Student: The target is acireductone dioxygenase from Bursaphelenchus: MTAGTEMNKRLWPRRTDELWSKNPIKLKMVQAWYMEANPANSREECQLNPPEPVSLEKLKEIGALVDYLDPANREKELEPLALSRGYTYSDEIIVSKEKLPQYEEKVKNFFTEHLHTDDEIRYIIDGCGYFDIRDDNDRWIRIKSEPGDLITIPAGSYHRFSPDLKDYIQVKRLFQGVPVWTAHNRELPDTKEMPIRKQYTQRFSIKA

The starting design is a 79-residue minibinder: MVKVSGIPKFDDKKGVVEVDGEKVKYKILESGYPGIKALELENDYNTVTLWIEADELKKNQDKYFLEAAEAILKASNRF

Modelled complex:
Amino acid sequence: MTAGTEMNKRLWPRRTDELWSKNPIKLKMVQAWYMEANPANSREECQLNPPEPVSLEKLKEIGALVDYLDPANREKELEPLALSRGYTYSDEIIVSKEKLPQYEEKVKNFFTEHLHTDDEIRYIIDGCGYFDIRDDNDRWIRIKSEPGDLITIPAGSYHRFSPDLKDYIQVKRLFQGVPVWTAHNRELPDTKEMPIRKQYTQRFSIKA
Amino acid sequence: MVKVSGIPKFDDKKGVVEVDGEKVKYKILESGYPGIKALELENDYNTVTLWIEADELKKNQDKYFLEAAEAILKASNRF
């Protein structure tokens, strides 16, 4: 189970080599850094001074994945990739003042620290935004997302999201089973006792 | 409970269903994987896709339309 979910995933029959024989994932330099603990504006980069960059390898140690699928090949390659990973659901969301009703309220809610019981799997179609995740010492890592990025935030990890200063991002969302939309805010006392939280901390050796 | 009416009984590849009284377009498409269909629902705000084995979709069409309908009603509420 590479994605860390507790649920049994659907297993698709093996595809022919002609359809899935090539790995469409490309190597890309990840843009991630440790961020200010209490940023004045969530939409800014919020880098420390001096900057403290974070590697793809560190992200993998806490279960966060950042893959890249070239946007020019999206129409041809994303669906086969999603099916090969056992994703059975997708939708799209446009986070913008024009397309998201109650934009400011919803963006504030996206930035409230929480966990989900499913992996958060997002492919960036257009625009930019920040995925923040707590590391094994409870520090915030900020991941900058750009078109072509396929980002996985593991179930049970404390995380949040913010658009950047342009207030626009279009994202395809993927799930490995029936979507579970519930966000469990960290501030609530029962969240830390959830089985998915305990499973995550044990799997990735997280102290808090 | 979400109410869905107008779910096709035959092999209609596109049409309209009502989800809690609102019209929602649907399509049943081939996926890039043999034997797997894409059930797509679309309203003014969102598009939702389920990938389902063809035989399973035929056997349990109401189940999957209900699942997609519940999802499309909630799709704008979370990131």

Tutor: Every structure and outcome here comes from a computer prediction, not a measurement.

Student: What does the swap F79M do to the starting design, our baseline?

Tutor: Predicted affinity falls. The binder's last residue, Phe79, sits among the target's Val95, Phe110, Arg122, Phe131, Phe161 and Val171. Met keeps most of these contacts but loses those with Phe131 and the Arg122 side chain. In this setting, the ring may fill the largely hydrophobic pocket better.

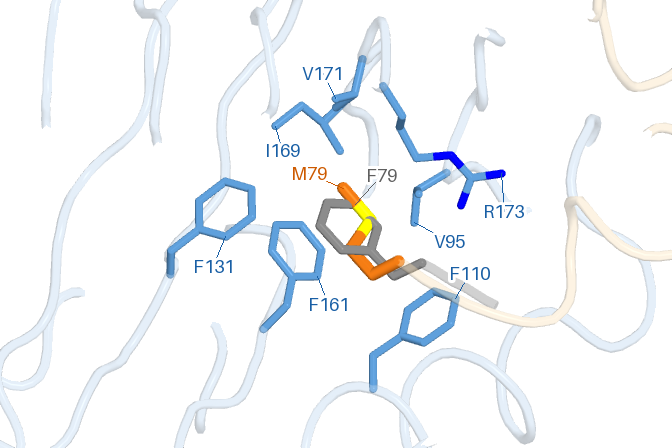
F79M beside target Val95, Phe110, Phe131 and Phe161, with the old side chain gray, the new one orange and target residues blue. The close-ups each come from a single predicted structure, whose polar contacts are dashed; some don't hold up in repeat predictions, and the text doesn't count them.

Student: How about T47F, E67Q and A75G together?

Tutor: Computed binding goes down sharply. In the binder's fourth strand, Phe47 gains side-chain contact and a backbone hydrogen bond with target Glu92, while binder Asn46 loses its bond to that residue. In the second helix, Gln67 still only grazes target Val178, and Gly75 keeps the backbone bond to target Arg173. Glycine may destabilize the helix, but no swap can be blamed individually.

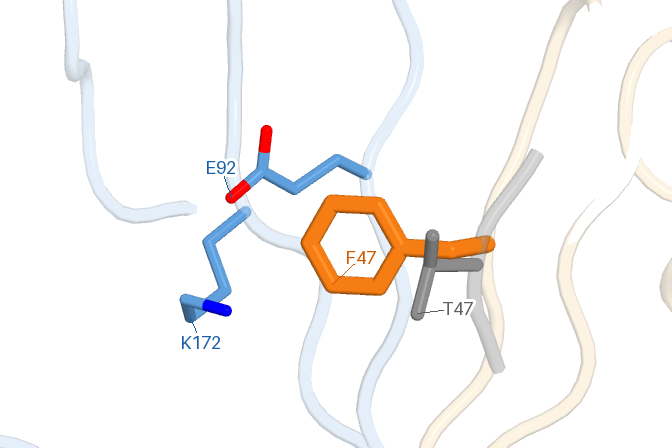
T47F with target Glu92 and Lys172.

Student: And W51L, also in the fourth strand?

Tutor: Predicted affinity holds steady. Binder Trp51 hydrogen-bonds to target Glu79 and spreads over a patch including Ala82, Leu83 and Tyr87 through Ser90. Leu gives up that bond and much of the patch, but touches target Trp12, Leu83 and Thr88 and keeps the backbone bond to Thr88. The large ring seems dispensable.

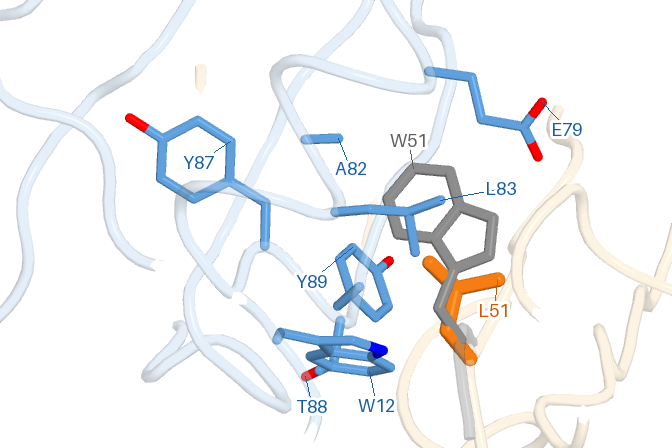
W51L with target Trp12, Glu79, Leu83 and Thr88.

Student: What about a mutant combining W51I, E53W and E67M?

Tutor: It is predicted to impair binding. Ile51 keeps the backbone bond to target Thr88 but loses Glu79 and Leu83. Trp53 lies against target Arg10 and Pro13, whereas Glu53 met Trp12, and Met67 settles against target Val178. The new hydrophobic contacts bring no net benefit, though the responsible swap is unclear.

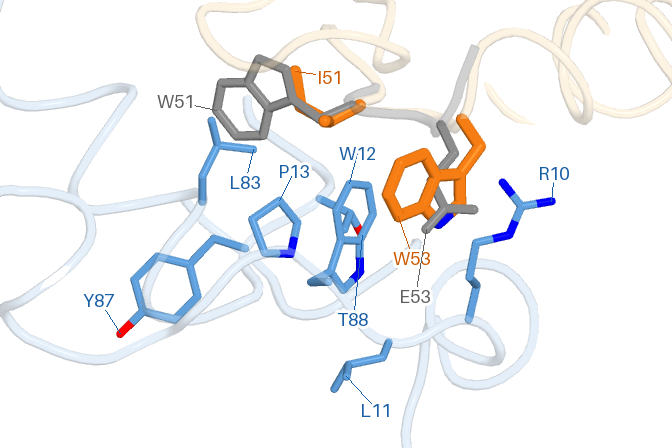
W51I and E53W with target Arg10, Trp12, Pro13 and Thr88.

Student: What happens with E67K alone?

Tutor: Computed binding goes down. Lys67 makes fuller contact with target Val178 than Glu did, while binder Trp51 loses touch with target Leu174. The reversed charge may be unwelcome, but these contacts don't establish why.

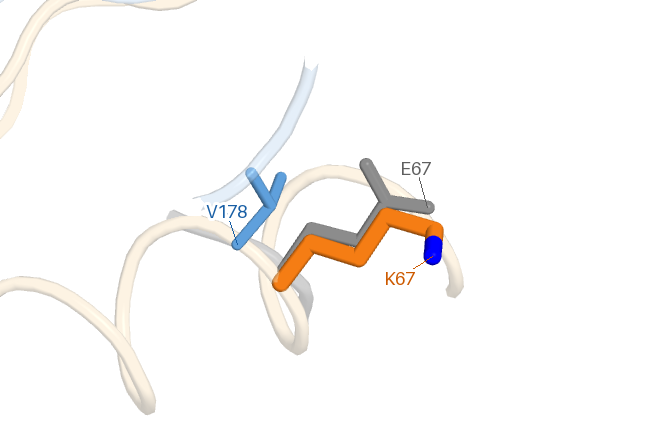
E67K beside target Val178.

Student: And R78E, in the binder's terminal loop?

Tutor: Predicted binding is essentially unchanged. Like Arg, Glu78 rests against target Trp181 and bonds to Arg173 through its backbone. Neither interaction requires a positive charge, which may explain the tolerance in this baseline.

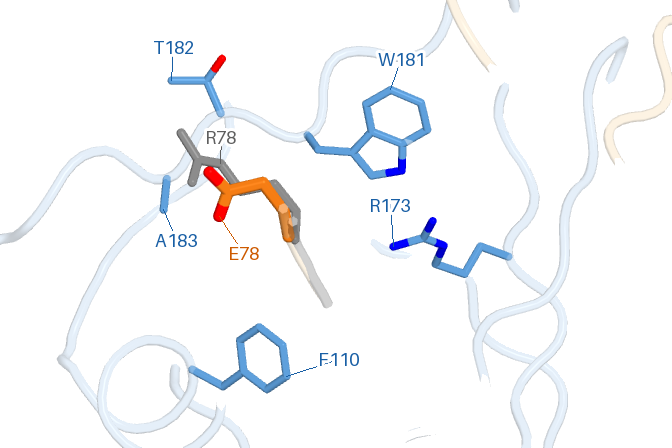
R78E with target Arg173 and Trp181.

Student: How do V48H, Y64F and R78K fare together?

Tutor: Predicted affinity drops. In the fourth strand, His48 keeps Val's contacts with target Tyr89 and Asp91 and adds hydrogen bonds to both. Phe64, in the second helix, brushes target Arg10, and Lys78 preserves Arg's contacts. However, binder Ser76 loses its backbone bond to target Lys106, and binder Phe79 its side-chain contact with target Arg122. A loosened tail might outweigh the new bonds, but no swap is isolated.

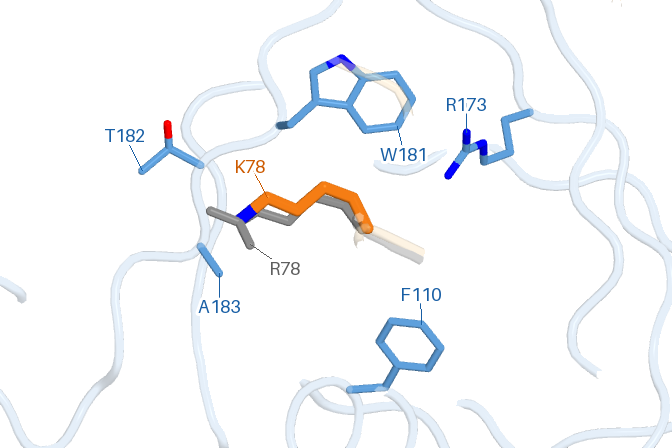
R78K with target Arg173 and Trp181.

Student: What does W51Y do?

Tutor: Predicted affinity rises, and this mutant becomes the baseline. Tyr51 touches less of the target than Trp, yet keeps the hydrogen bond to Glu79, the contact with Leu83 and the backbone bond to Thr88. A smaller ring with a polar tip may fit more comfortably while supplying the bond that Leu cannot.

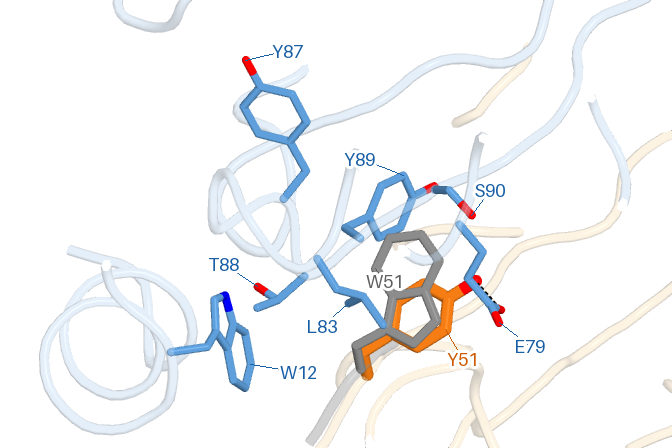
W51Y with target Glu79, Leu83, Thr88 and Tyr89.

Student: What about E56K, in the binder's first helix?

Tutor: Computed binding stays about level. Neither Glu nor Lys has a lasting contact with the target, so the charge here probably matters little.

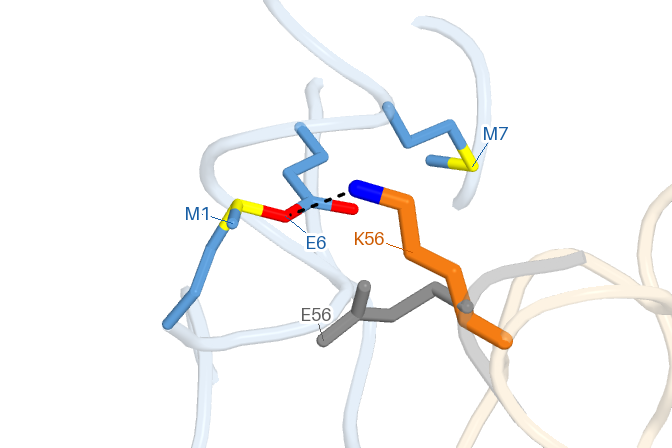
E56K with target Met1, Glu6 and Met7.

Student: And E67A?

Tutor: There is no clear change in predicted affinity. In this baseline Glu67 leans on target Val178, and Ala hardly reaches it. Both that contact and the negative charge appear expendable, so Lys presumably did harm by something other than removing Glu.

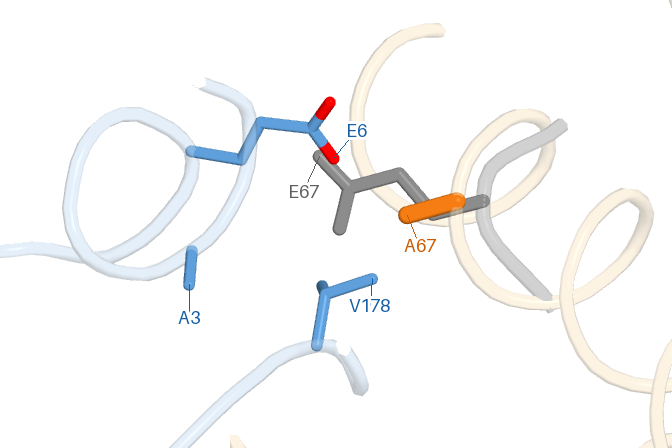
E67A with target Ala3, Glu6 and Val178.

Student: What does K74R do in the same helix?

Tutor: It leaves computed binding much as it was. Lys and Arg both lie against target Trp181, and either long, positive side chain can plausibly cover an aromatic face.

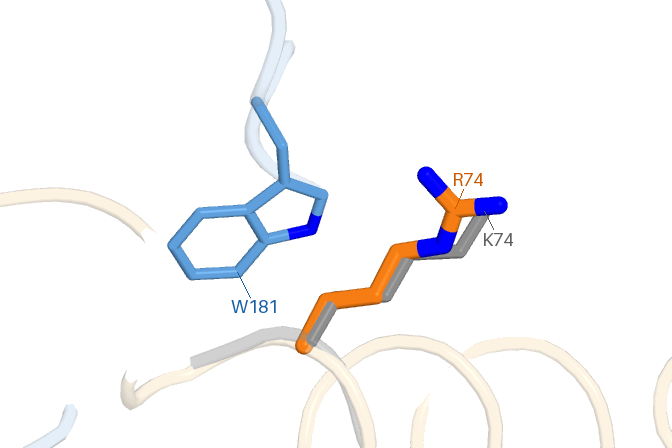
K74R beside target Trp181.

Student: How about S31L, in a binder loop?

Tutor: Predicted affinity hardly moves. Leu, like Ser, only skims target Glu79 and Leu83, so the added hydrophobic bulk finds little use. Binder Gly32 loses its backbone bond to target Glu79, and binder Tyr33 some contact with target Arg15, at no evident cost.

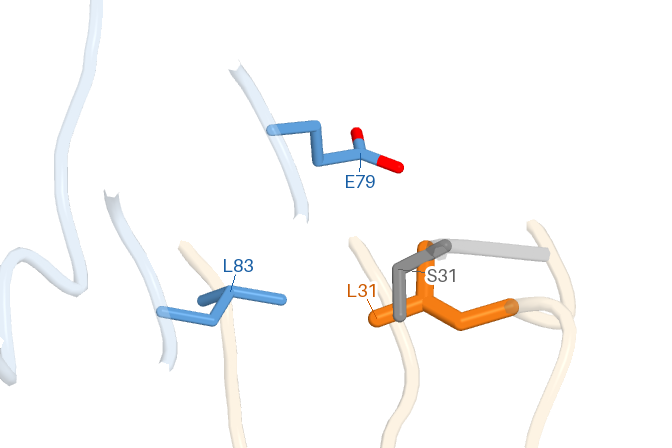
S31L with target Glu79 and Leu83.

Student: And E56D?

Tutor: The swap is predicted to be neutral. Asp shortens the side chain and, like Glu and Lys, forms no persistent contact with the target.

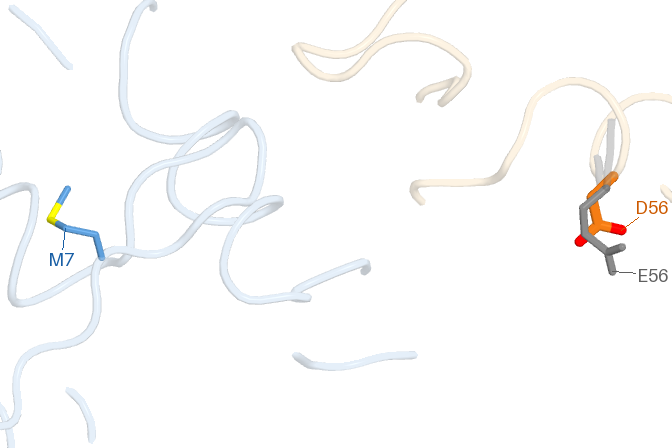
E56D with target Met7.

Student: What happens with Y26W, Y33E and F79M together?

Tutor: Computed binding goes up, making this the new baseline. Trp26, in the second strand, stays off the target as Tyr did. At loop position 33, Glu sheds Tyr's contacts with target Trp12, Arg15 and Trp20, keeping only Leu83. Met79 occupies the hydrophobic pocket, now reaching target Phe131 and Ile93, and keeps the backbone bond to Arg122, though not the one to Arg173.

Meanwhile, binder Tyr45 gains a backbone bond with target Ile94 and contacts with Lys99 and Leu100, which extends the strand pairing and may explain the gain. Since F79M alone lowered predicted affinity in the starting design, Met either suits this altered setting or is carried by the other swaps.

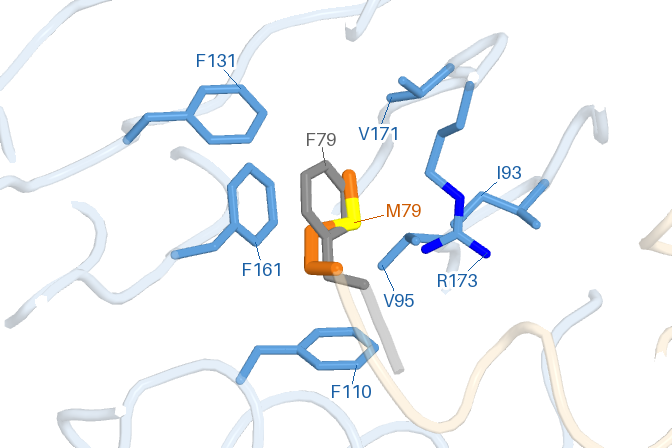
F79M with target Ile93, Val95, Phe110, Phe131 and Phe161.

Student: What about G32L, K74F and N77R?

Tutor: This combination is predicted to impair binding. Leu32 keeps the backbone bond to target Glu79 and adds contacts with Lys76, Glu79 and Pro80, while Phe74 takes Lys's place against target Trp181. In the tail, Arg77 loses Asn's hydrogen bond to target Lys106 and only grazes Phe110. Binder Tyr45 also loses its hold on target Ile94, Lys99 and Leu100. Those losses could explain the drop, though the swaps can't be separated.

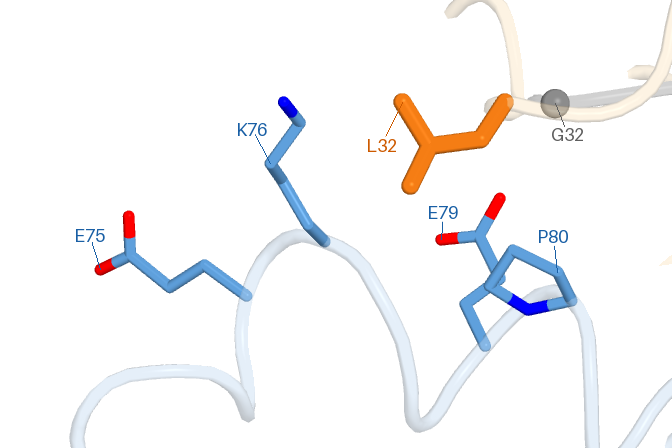
G32L with target Lys76, Glu79 and Pro80.

Student: And I52V, in the fourth strand?

Tutor: Computed binding is about the same. Neither residue engages the target consistently, and Val keeps the branched shape that suits a strand.

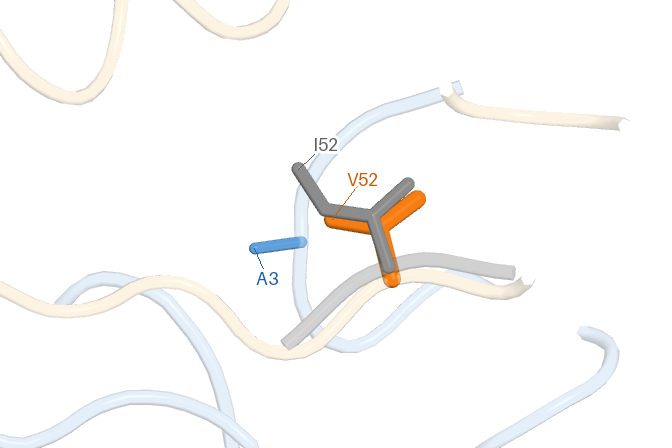
I52V with target Ala3.

Student: Which design is best overall?

Tutor: The one carrying W51Y, Y26W, Y33E and F79M. It has a confidently modelled interface and far higher predicted affinity than the start: MVKVSGIPKFDDKKGVVEVDGEKVKWKILESGEPGIKALELENDYNTVTLYIEADELKKNQDKYFLEAAEAILKASNRM

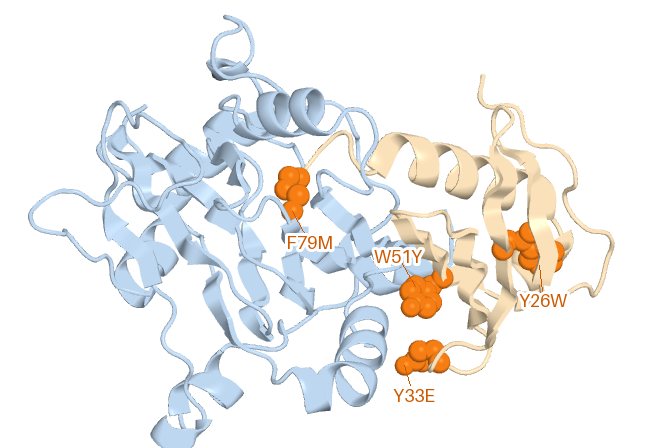
The final complex, with the target pale blue, the binder pale orange and side chains that differ from the start as orange spheres.

Student: So what does this target want from a binder?

Tutor: The predictions favor a strand that pairs with the target's, with backbone bonds from binder positions 45, 47, 49 and 51 to target Ile94, Glu92, Ser90 and Thr88. Binder Val48, Leu50 and Ala71 offer hydrophobic surface to target Tyr89, and binder Tyr45 covers target Lys99 through Pro101. The clearest side-chain preference is Tyr at 51, bonding to target Glu79 and touching Leu83.

They also favor a tail ending in a hydrophobic residue at 79, Phe or Met depending on context, in the pocket around target Val95, Phe110 and Phe161. Binder Asn77 bonds to target Lys106, and Lys or Arg suits position 74 against target Trp181. In the best design, binder Arg78 forms salt bridges with target Asp118 and Glu120, despite the nearby positive charges of Arg122 and Arg173. Glu was tolerated at 78 earlier, so the value of those bridges is uncertain.

Binder positions 31, 52 and 56 accept the swaps tried. The predictions argue against Lys at 67 and, less specifically, against combinations that loosen the tail or pull Tyr45 away, even when they add contacts elsewhere.